How can a small helical protein grip a surface that mixes greasy side chains with charged ones? Covering hydrocarbon releases ordered water, but covering a charge is costly unless a partner replaces the water it loses. That is the problem posed by this helix-and-strand site on a COMM domain-containing protein from Cicadomorpha. All structures and binding effects here are computed, and none is measured.

The target: MRFRFCGDGDCPDWILAQINTLARTSSIKMKLLCQVVAESIVSETPINYEKAKKLTSDAKFDEEEVKAAVSALTYILTSTAKYGVSEAILSNELQQIGFPREHGQALCRVYSDQEAALTGHLRKVSLRTARLVDVKTTPRGAHCDMTLTYWSAETEREHTRSFTVSGDMMAVLLHDLKMCSDKLQSLENEI

The starting binder, with 63 residues and three helices: SEAEEAAELLRRIARLANRLRFRAEGPDPEEEIESLLAYLKFALRNATGDDEDADLFMSLFPR

The two are predicted to dock like this:
């Protein structure tokens, strides 16, 4: 089924998986959580996970559930703004994918309040150019460090950033990367 | 190794997404690219345990 907030595409399964998780919190806490996410996007600051954890503590979200919920809200807010979807259309489509009415309304209220700022943020970042230059890996026993080298047009310099992936999570990540690469290649071959 | 294979796939995904987004003609595949990159963001966040690292990483696949 196609949705405007997904750019006339299907809603991703991982978004659909978070609807029940988000429904476990009250609609008031849902609104506050959406505000935490929207403010992070607009101000380009790290998400306030301490506040997100507090807002979801009554519903007993574990850390992975908090992170997944924040990621889902980030997708919905940015994708809706990207495609210029109205609050009315978003409200209808959130109900169609299974959001409870009050939770969908909470998200739509935050989107409506922040729509201009979200759109302005997306236009601003589209003027930035960052390009992946290289990815290197460094084994560290049971873990692996992945080091990204990227070019930033804003600073006109190469930068490096490293992050660590456990061996177990590397196998999961590799599966996901293969799937993404194959789907992109198939898309290119079709058009 | 699996880590080296993952690094190669990340480089390939960036190149494919860029090539698809900047095509001069044909259908606009932006919706499918954005859905796959959103999935990749979730996968990277899950693998690293750090939302900031996943967000930075995804900014390297420009729109």
């Amino acid at each position: 089924m196609r949705f405007r907030f997904c750019g006339d595409g299907d809603c991703p399964d991982w978004i659909l998986a978070q609807i029940n998780t988000l429904a476990r919190t009250s609609s008031i806490k849902m609104k506050l959580l959406c505000q935490v996410v929207a403010e992070s996007i607009v101000s380009e600051t790290p998400i306030n996970y301490e506040k997100a954890k507090k807002l979801t503590s009554d519903a007993k979200f574990d850390e992975e559930e908090v992170k997944a919920a924040v990621s889902a809200l980030t997708y919905i807010l940015t994708s809706t703004a990207k495609y210029g979807v109205s609050e009315a259309i978003l409200s209808n489509e959130l109900q169609q994918i299974g959001f409870p009415r009050e939770h969908g309304q909470a998200l739509c209220r935050v989107y409506s309040d922040q729509e201009a700022a979200l759109t302005g943020h997306l236009r601003k970042v589209s003027l930035r150019t960052a390009r992946l230059v290289d990815v290197k890996t460094t084994p560290r026993g049971a873990h692996c460090d992945m080091t990204l080298t990227y070019w930033s047009a804003e600073t006109e310099r190469e930068h490096t950033r490293s992050f660590t992936v456990s061996g177990d999570m590397m196998a999961v990540l590799l599966h996901d990367l293969k799937m993404c690469s194959d789907k992109l290649q198939s898309l290119e071959n079709e058009i | 190794s699996e880590a080296e294979e993952a690094a190669e796939l990340l480089r390939r995904i960036a190149r494919l997404a860029n090539r698809l987004r900047f095509r001069a003609e044909g259908p606009d595949p932006e919706e499918e690219i954005e859905s796959l990159l959103a999935y990749l963001k979730f996968a990277l966040r899950n693998a690293t345990g750090d939302d900031e690292d996943a967000d930075l990483f995804m900014s390297l696949f420009p729109r």

Mutations always belong to the binder, and each round builds on the running best, initially this starting design.

Does E30I+A47E, at opposite ends of helix 2, hurt or help predicted binding?

Result: It hurts badly. Binder A47 rests against target L173, whereas the glutamate reaches target V165 and M169 and hydrogen-bonds to S166. I30 finds no lasting partner. The pose shifts, so the new bonds may come at the expense of the overall fit, though neither mutation can be blamed alone.

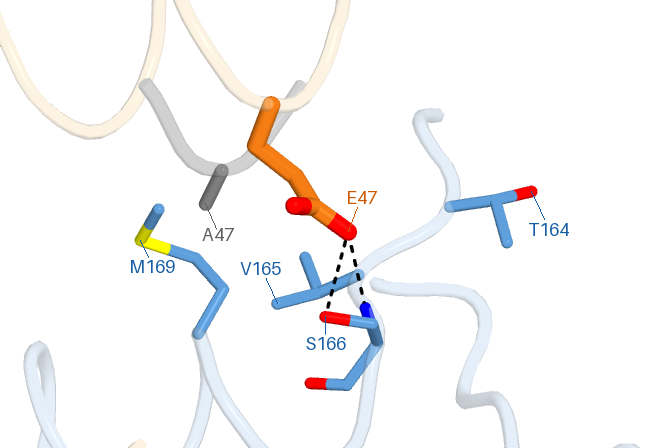
A47E near target V165, S166 and M169, old binder overlaid on the new pose, with the old side chain gray, the new orange and target residues blue. Only one of the repeated predictions is pictured each time, with dashes for its possible hydrogen bonds; some don't hold up in repeat predictions, and the text doesn't count them.

Does the model favour or disfavour complex formation with L20R+A47V?

Result: Strongly disfavoured, with no reliable pose. Binder L20, in helix 1, normally nestles against target L184, L187 and E188. Arginine would bring charge to a largely greasy patch, while valine adds branching beside target L173. Either could be responsible.

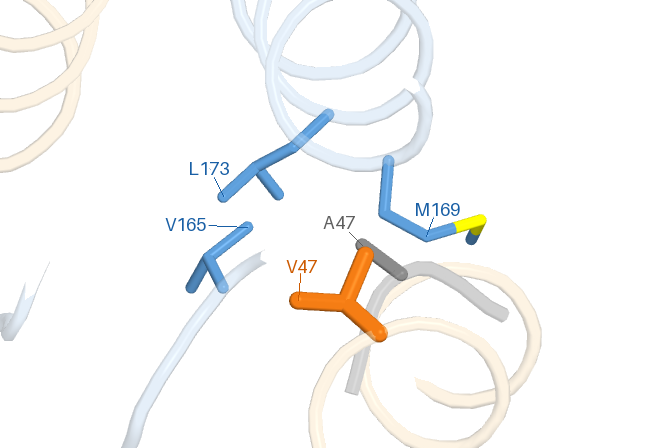
A47V with target V165, M169 and L173.

Which is predicted to bind more strongly, R12T+E31Y or the running best?

Result: The running best. Binder R12, in helix 1, hydrogen-bonds to target S181 and Q185; the shorter threonine only grazes S181. At binder position 31, tyrosine trades an acid near target D8 for contact with target Y49. That apparent gain may be outweighed by the lost bonds.

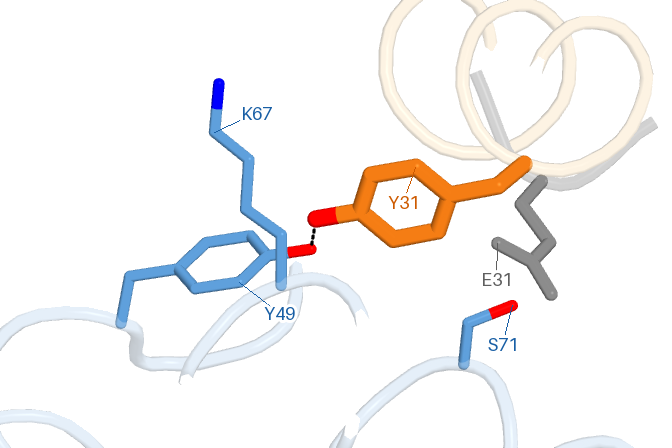
E31Y near target Y49, K67 and S71, old binder overlaid on the new pose.

How does predicted affinity change with E5K+E32N?

Result: It falls. Lysine at binder position 5, early in helix 1, still touches target L174 but forfeits the salt bridge to K178. N32 gives up a faint contact with target L187. The charge reversal is the likelier cause, although it is not tested alone.

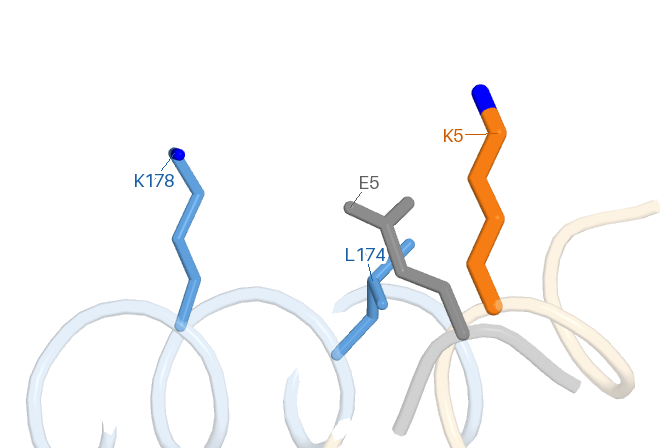
E5K with target L174 and K178.

What is the expected binding outcome of S35L+Y39I, both in helix 2?

Result: Probably diminished binding. Binder Y39 lies against target D176 and M179 and hydrogen-bonds to the aspartate. Isoleucine has no hydroxyl and merely brushes M179, which plausibly accounts for the decline. Neither residue at binder position 35 engages the target steadily.

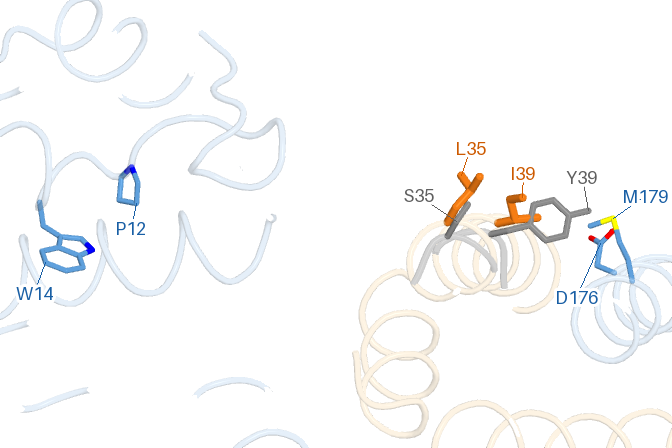
Y39I and S35L with target P12, W14, D176 and M179.

Is L16K, in helix 1, predicted to hurt or help binding?

Result: Neither. Leucine contacts target L184 and Q185. Lysine keeps L184, hydrogen-bonds to Q185 and forms a salt bridge with E188, but binder R12 loses its bonds to target S181 and Q185. The gains and losses seem to cancel, so the leucine stays.

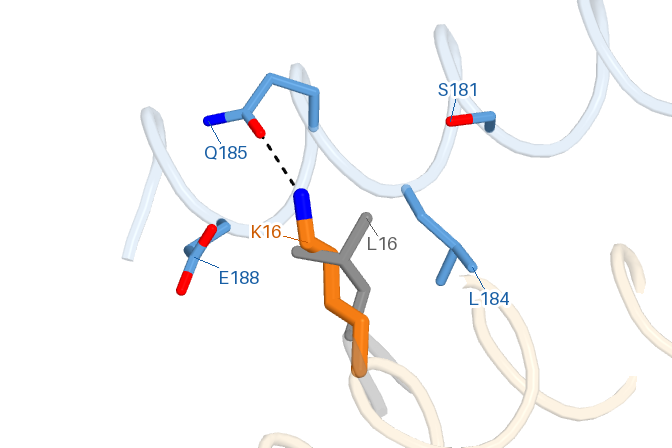
L16K with target S181, L184, Q185 and E188.

Is modelled complex formation favoured or disfavoured by T48N+D51W?

Result: Neither; it is essentially unaffected. At the end of helix 2, asparagine meets target F163 as threonine does, and binder position 51 stays unengaged despite its large ring. Binder P27 and P29 lose contact with target I191 and L187 at no evident net cost. The pair is not kept.

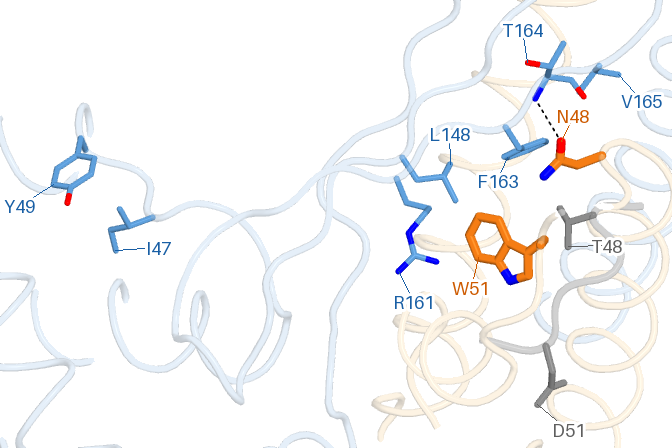
T48N and D51W with nearby target residues, including R161, F163 and V165.

How does L40K, in the middle of helix 2, rank against the running best?

Result: The running best is predicted to bind far more strongly, and the variant has no dependable pose. Binder L40 sits against target L177. Lysine would probably bury a charge there without a partner, whereas at binder position 16 it can reach an acid.

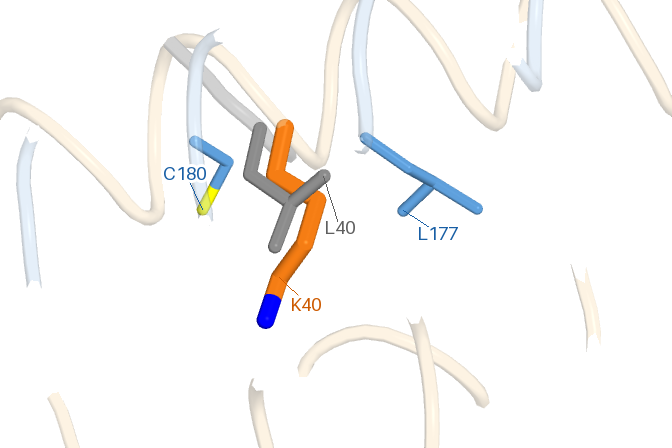
L40K with target L177 and C180.

What happens to predicted affinity with G49P, in the loop after helix 2?

Result: It falls. Neither residue holds a target contact. Binder R23 gains a salt bridge to target E188 and binder P27 leaves target I191, which hardly explains the drop. Proline may deny the turn a backbone shape that glycine allows.

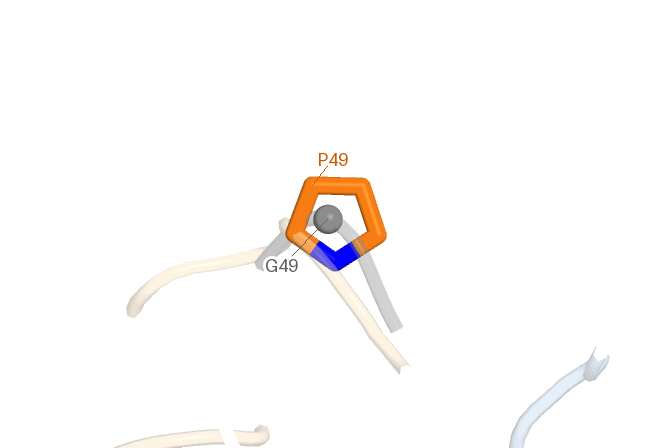
G49P, old binder overlaid on the new pose, with no target residue close enough to draw.

What should we expect of binding with L16V+R23M?

Result: Probably much weaker binding, as no trustworthy pose emerges. Binder L16 normally reaches target L184 and Q185, and R23, in the following loop, touches target I191. Valine is shorter and less suited to a helix than leucine or lysine, but its effect cannot be separated from the methionine's.

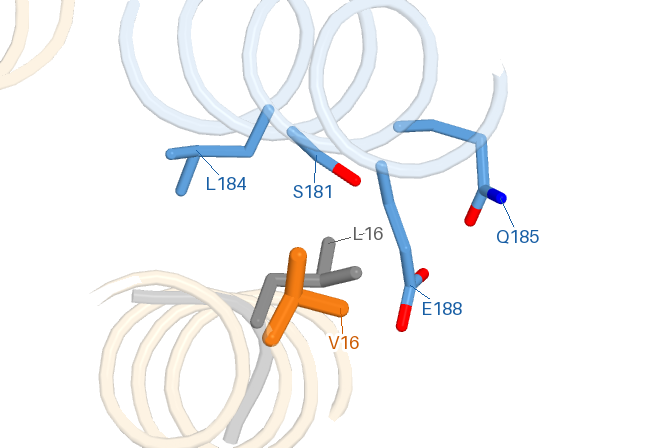
L16V with target S181, L184, Q185 and E188.

Does A6Y, in helix 1, hurt or help binding in the model?

Result: It hurts severely, leaving the placement unresolved. Binder A6 only skims target M170, L174 and L177. Such light contact can look like spare room, but the outcome suggests a space too tight for an aromatic ring.

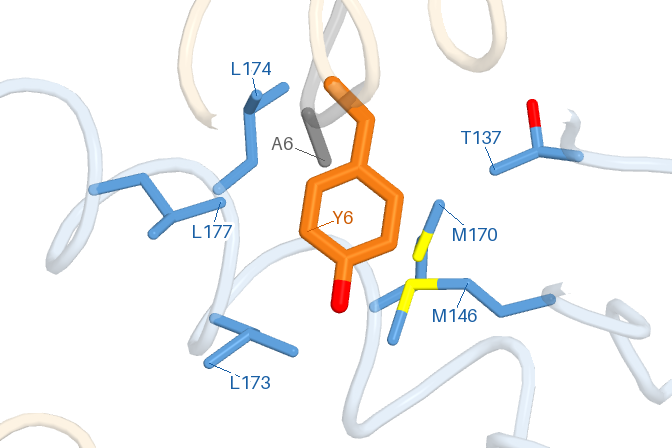
A6Y with nearby target residues, including M170, L174 and L177.

Is the computed complex favoured or disfavoured by L16F?

Result: Disfavoured. Phenylalanine retains leucine's contact with target L184 but loses Q185. Since leucine and lysine both reach the two and fare alike, this position seems to value flexible reach above greasy bulk.

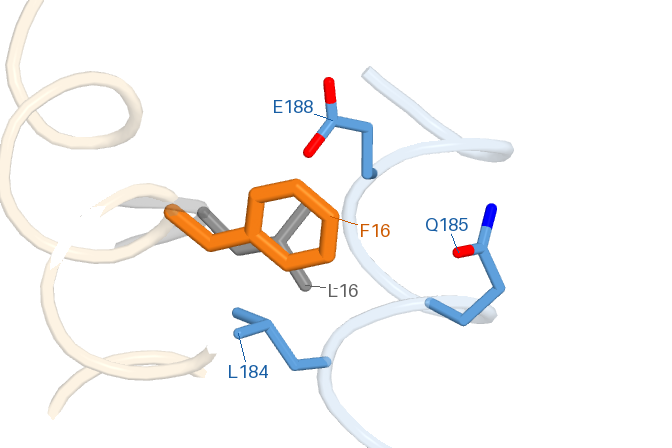
L16F near target L184, Q185 and E188, old binder overlaid on the new pose.

Which should bind more strongly, T48L+G49Y or the running best?

Result: The running best is predicted to be stronger. Binder L48 still meets target F163 and the new tyrosine has no steady partner, so contacts offer no explanation. Both replacements of binder G49 accompany declines, hinting that the turn prefers glycine.

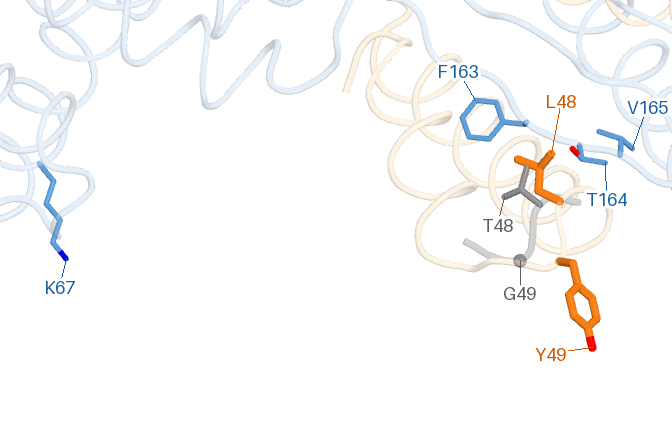
T48L and G49Y with target K67, F163, T164 and V165.

How does predicted affinity respond to N46K, late in helix 2?

Result: It rises. Asparagine scarcely reaches target M169. Lysine lays its chain along target M169 and V172 and forms a salt bridge with D176, apparently suiting a spot where hydrocarbon borders an acid. N46K joins the running best.

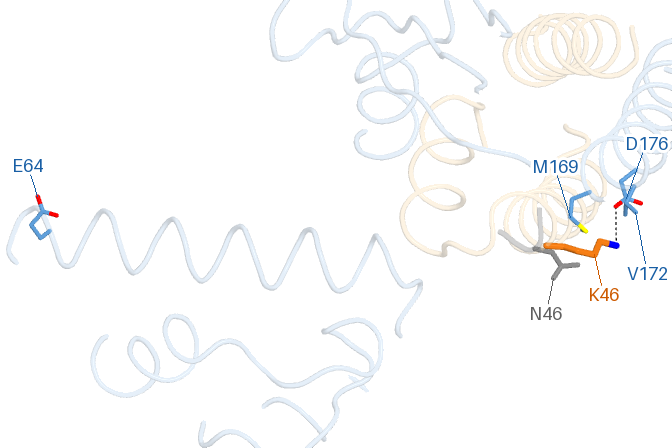
N46K with target E64, M169, V172 and D176.

What binding outcome is expected from L36I+F42N, both in helix 2?

Result: Probably improved binding. Isoleucine keeps leucine's contacts with target K183 and L184 and adds C180, which binder Y39 and L40 now touch too. Binder K46 leaves target M169 and V172 but keeps its salt bridge. Position 42 of the binder has no steady contact either way. Closer packing around C180 may explain the gain, but credit belongs to the pair, and both are kept.

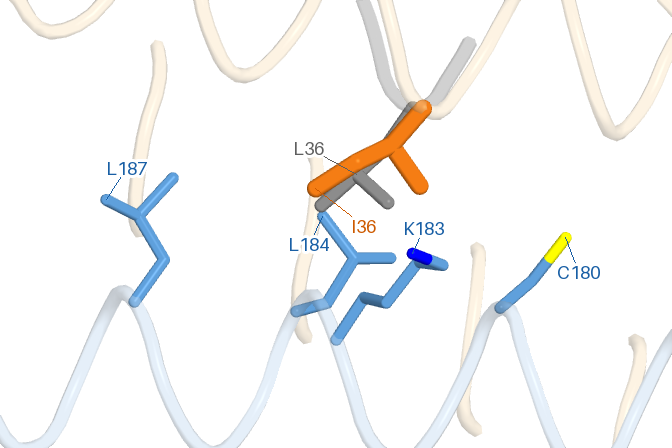
L36I with target C180, K183, L184 and L187.

Does P29R, in the loop before helix 2, hurt or help predicted binding?

Result: Neither. Proline touches target L187 and I191; arginine keeps L187 and forms a salt bridge with E190. However, binder L20 loses target I191, and binder E32 comes near the like-charged target E190. These changes may offset one another, and the proline stays.

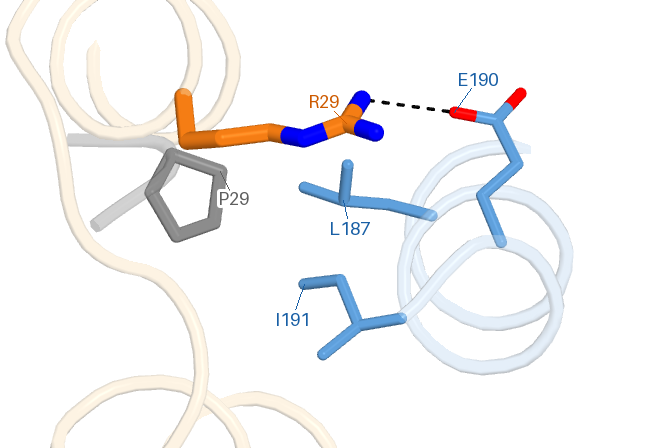
P29R near target L187, E190 and I191, old binder overlaid on the new pose.

Does the model favour or disfavour complex formation with R45L+R63H, in helix 2 and at the C-terminus?

Result: Favoured. Neither position has a steady target contact just before or after the change. Elsewhere, binder F57 gains target R161 and binder L60 gains target A130 and R131, while binder L40 loses target C180. Helix 3 may settle better against the strands, though the contacts do not show why. Both mutations are carried forward.

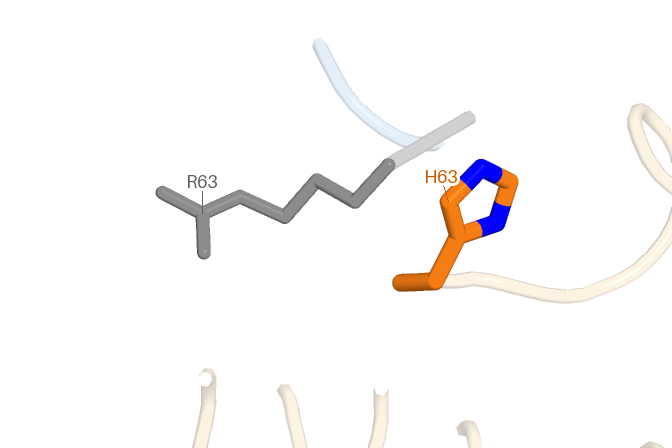
R63H, old binder overlaid on the new pose, with no target residue close enough to draw.

How does A38M, in helix 2, rank against the running best?

Result: They look equivalent in predicted binding. Neither alanine nor methionine engages the target, so the added hydrocarbon presumably has nothing to cover. The alanine stays.

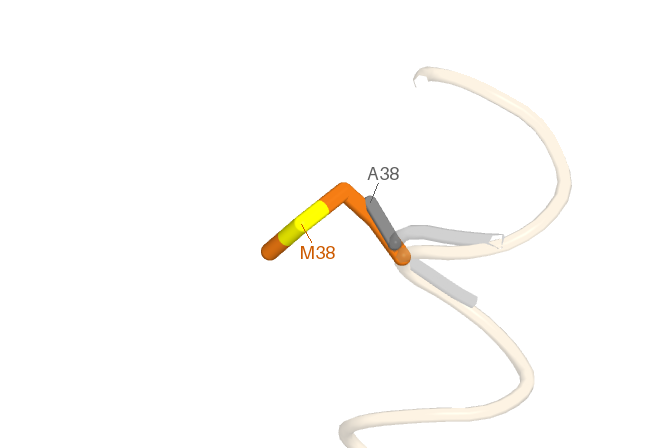
A38M, with no target residue close enough to draw.

The best design overall carries L36I+F42N+R45L+N46K+R63H. It is predicted to bind far better than the start, with a confidently modelled interface.

Its sequence: SEAEEAAELLRRIARLANRLRFRAEGPDPEEEIESILAYLKNALLKATGDDEDADLFMSLFPH

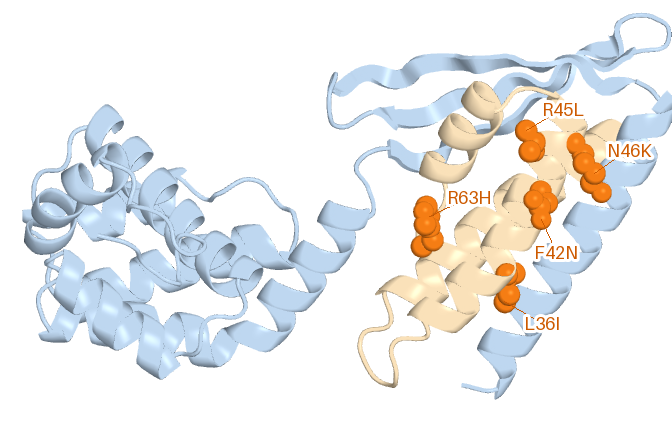
The final complex, target pale blue and binder pale orange, with side chains that differ from the start as orange spheres.

So what does this target want? The predictions favour a hydrophobic core: binder L9, L10, I13, L20 and I36 along the target's helical stretch from L177 to L187, and binder L56, F57, L60 and F61 across strand residues L132, L148 and Y150. The helix 3 contacts are modelled but never directly mutated. Binder position 16 suits a flexible chain, leucine or lysine.

Around that core, the predictions favour matched polar partners: binder E5 for target K178, binder R12 for target S181 and Q185, and binder Y39 and K46 for target D176. Among these, only the lysine's benefit is isolated.

They argue against bulk at binder position 6, charge at 40, an aromatic ring at 16 and proline at 49. On the weaker evidence of paired mutations, they also favour keeping binder A47 small and L20 uncharged. A new salt bridge is no guarantee of better predicted binding when it disturbs the contacts around it.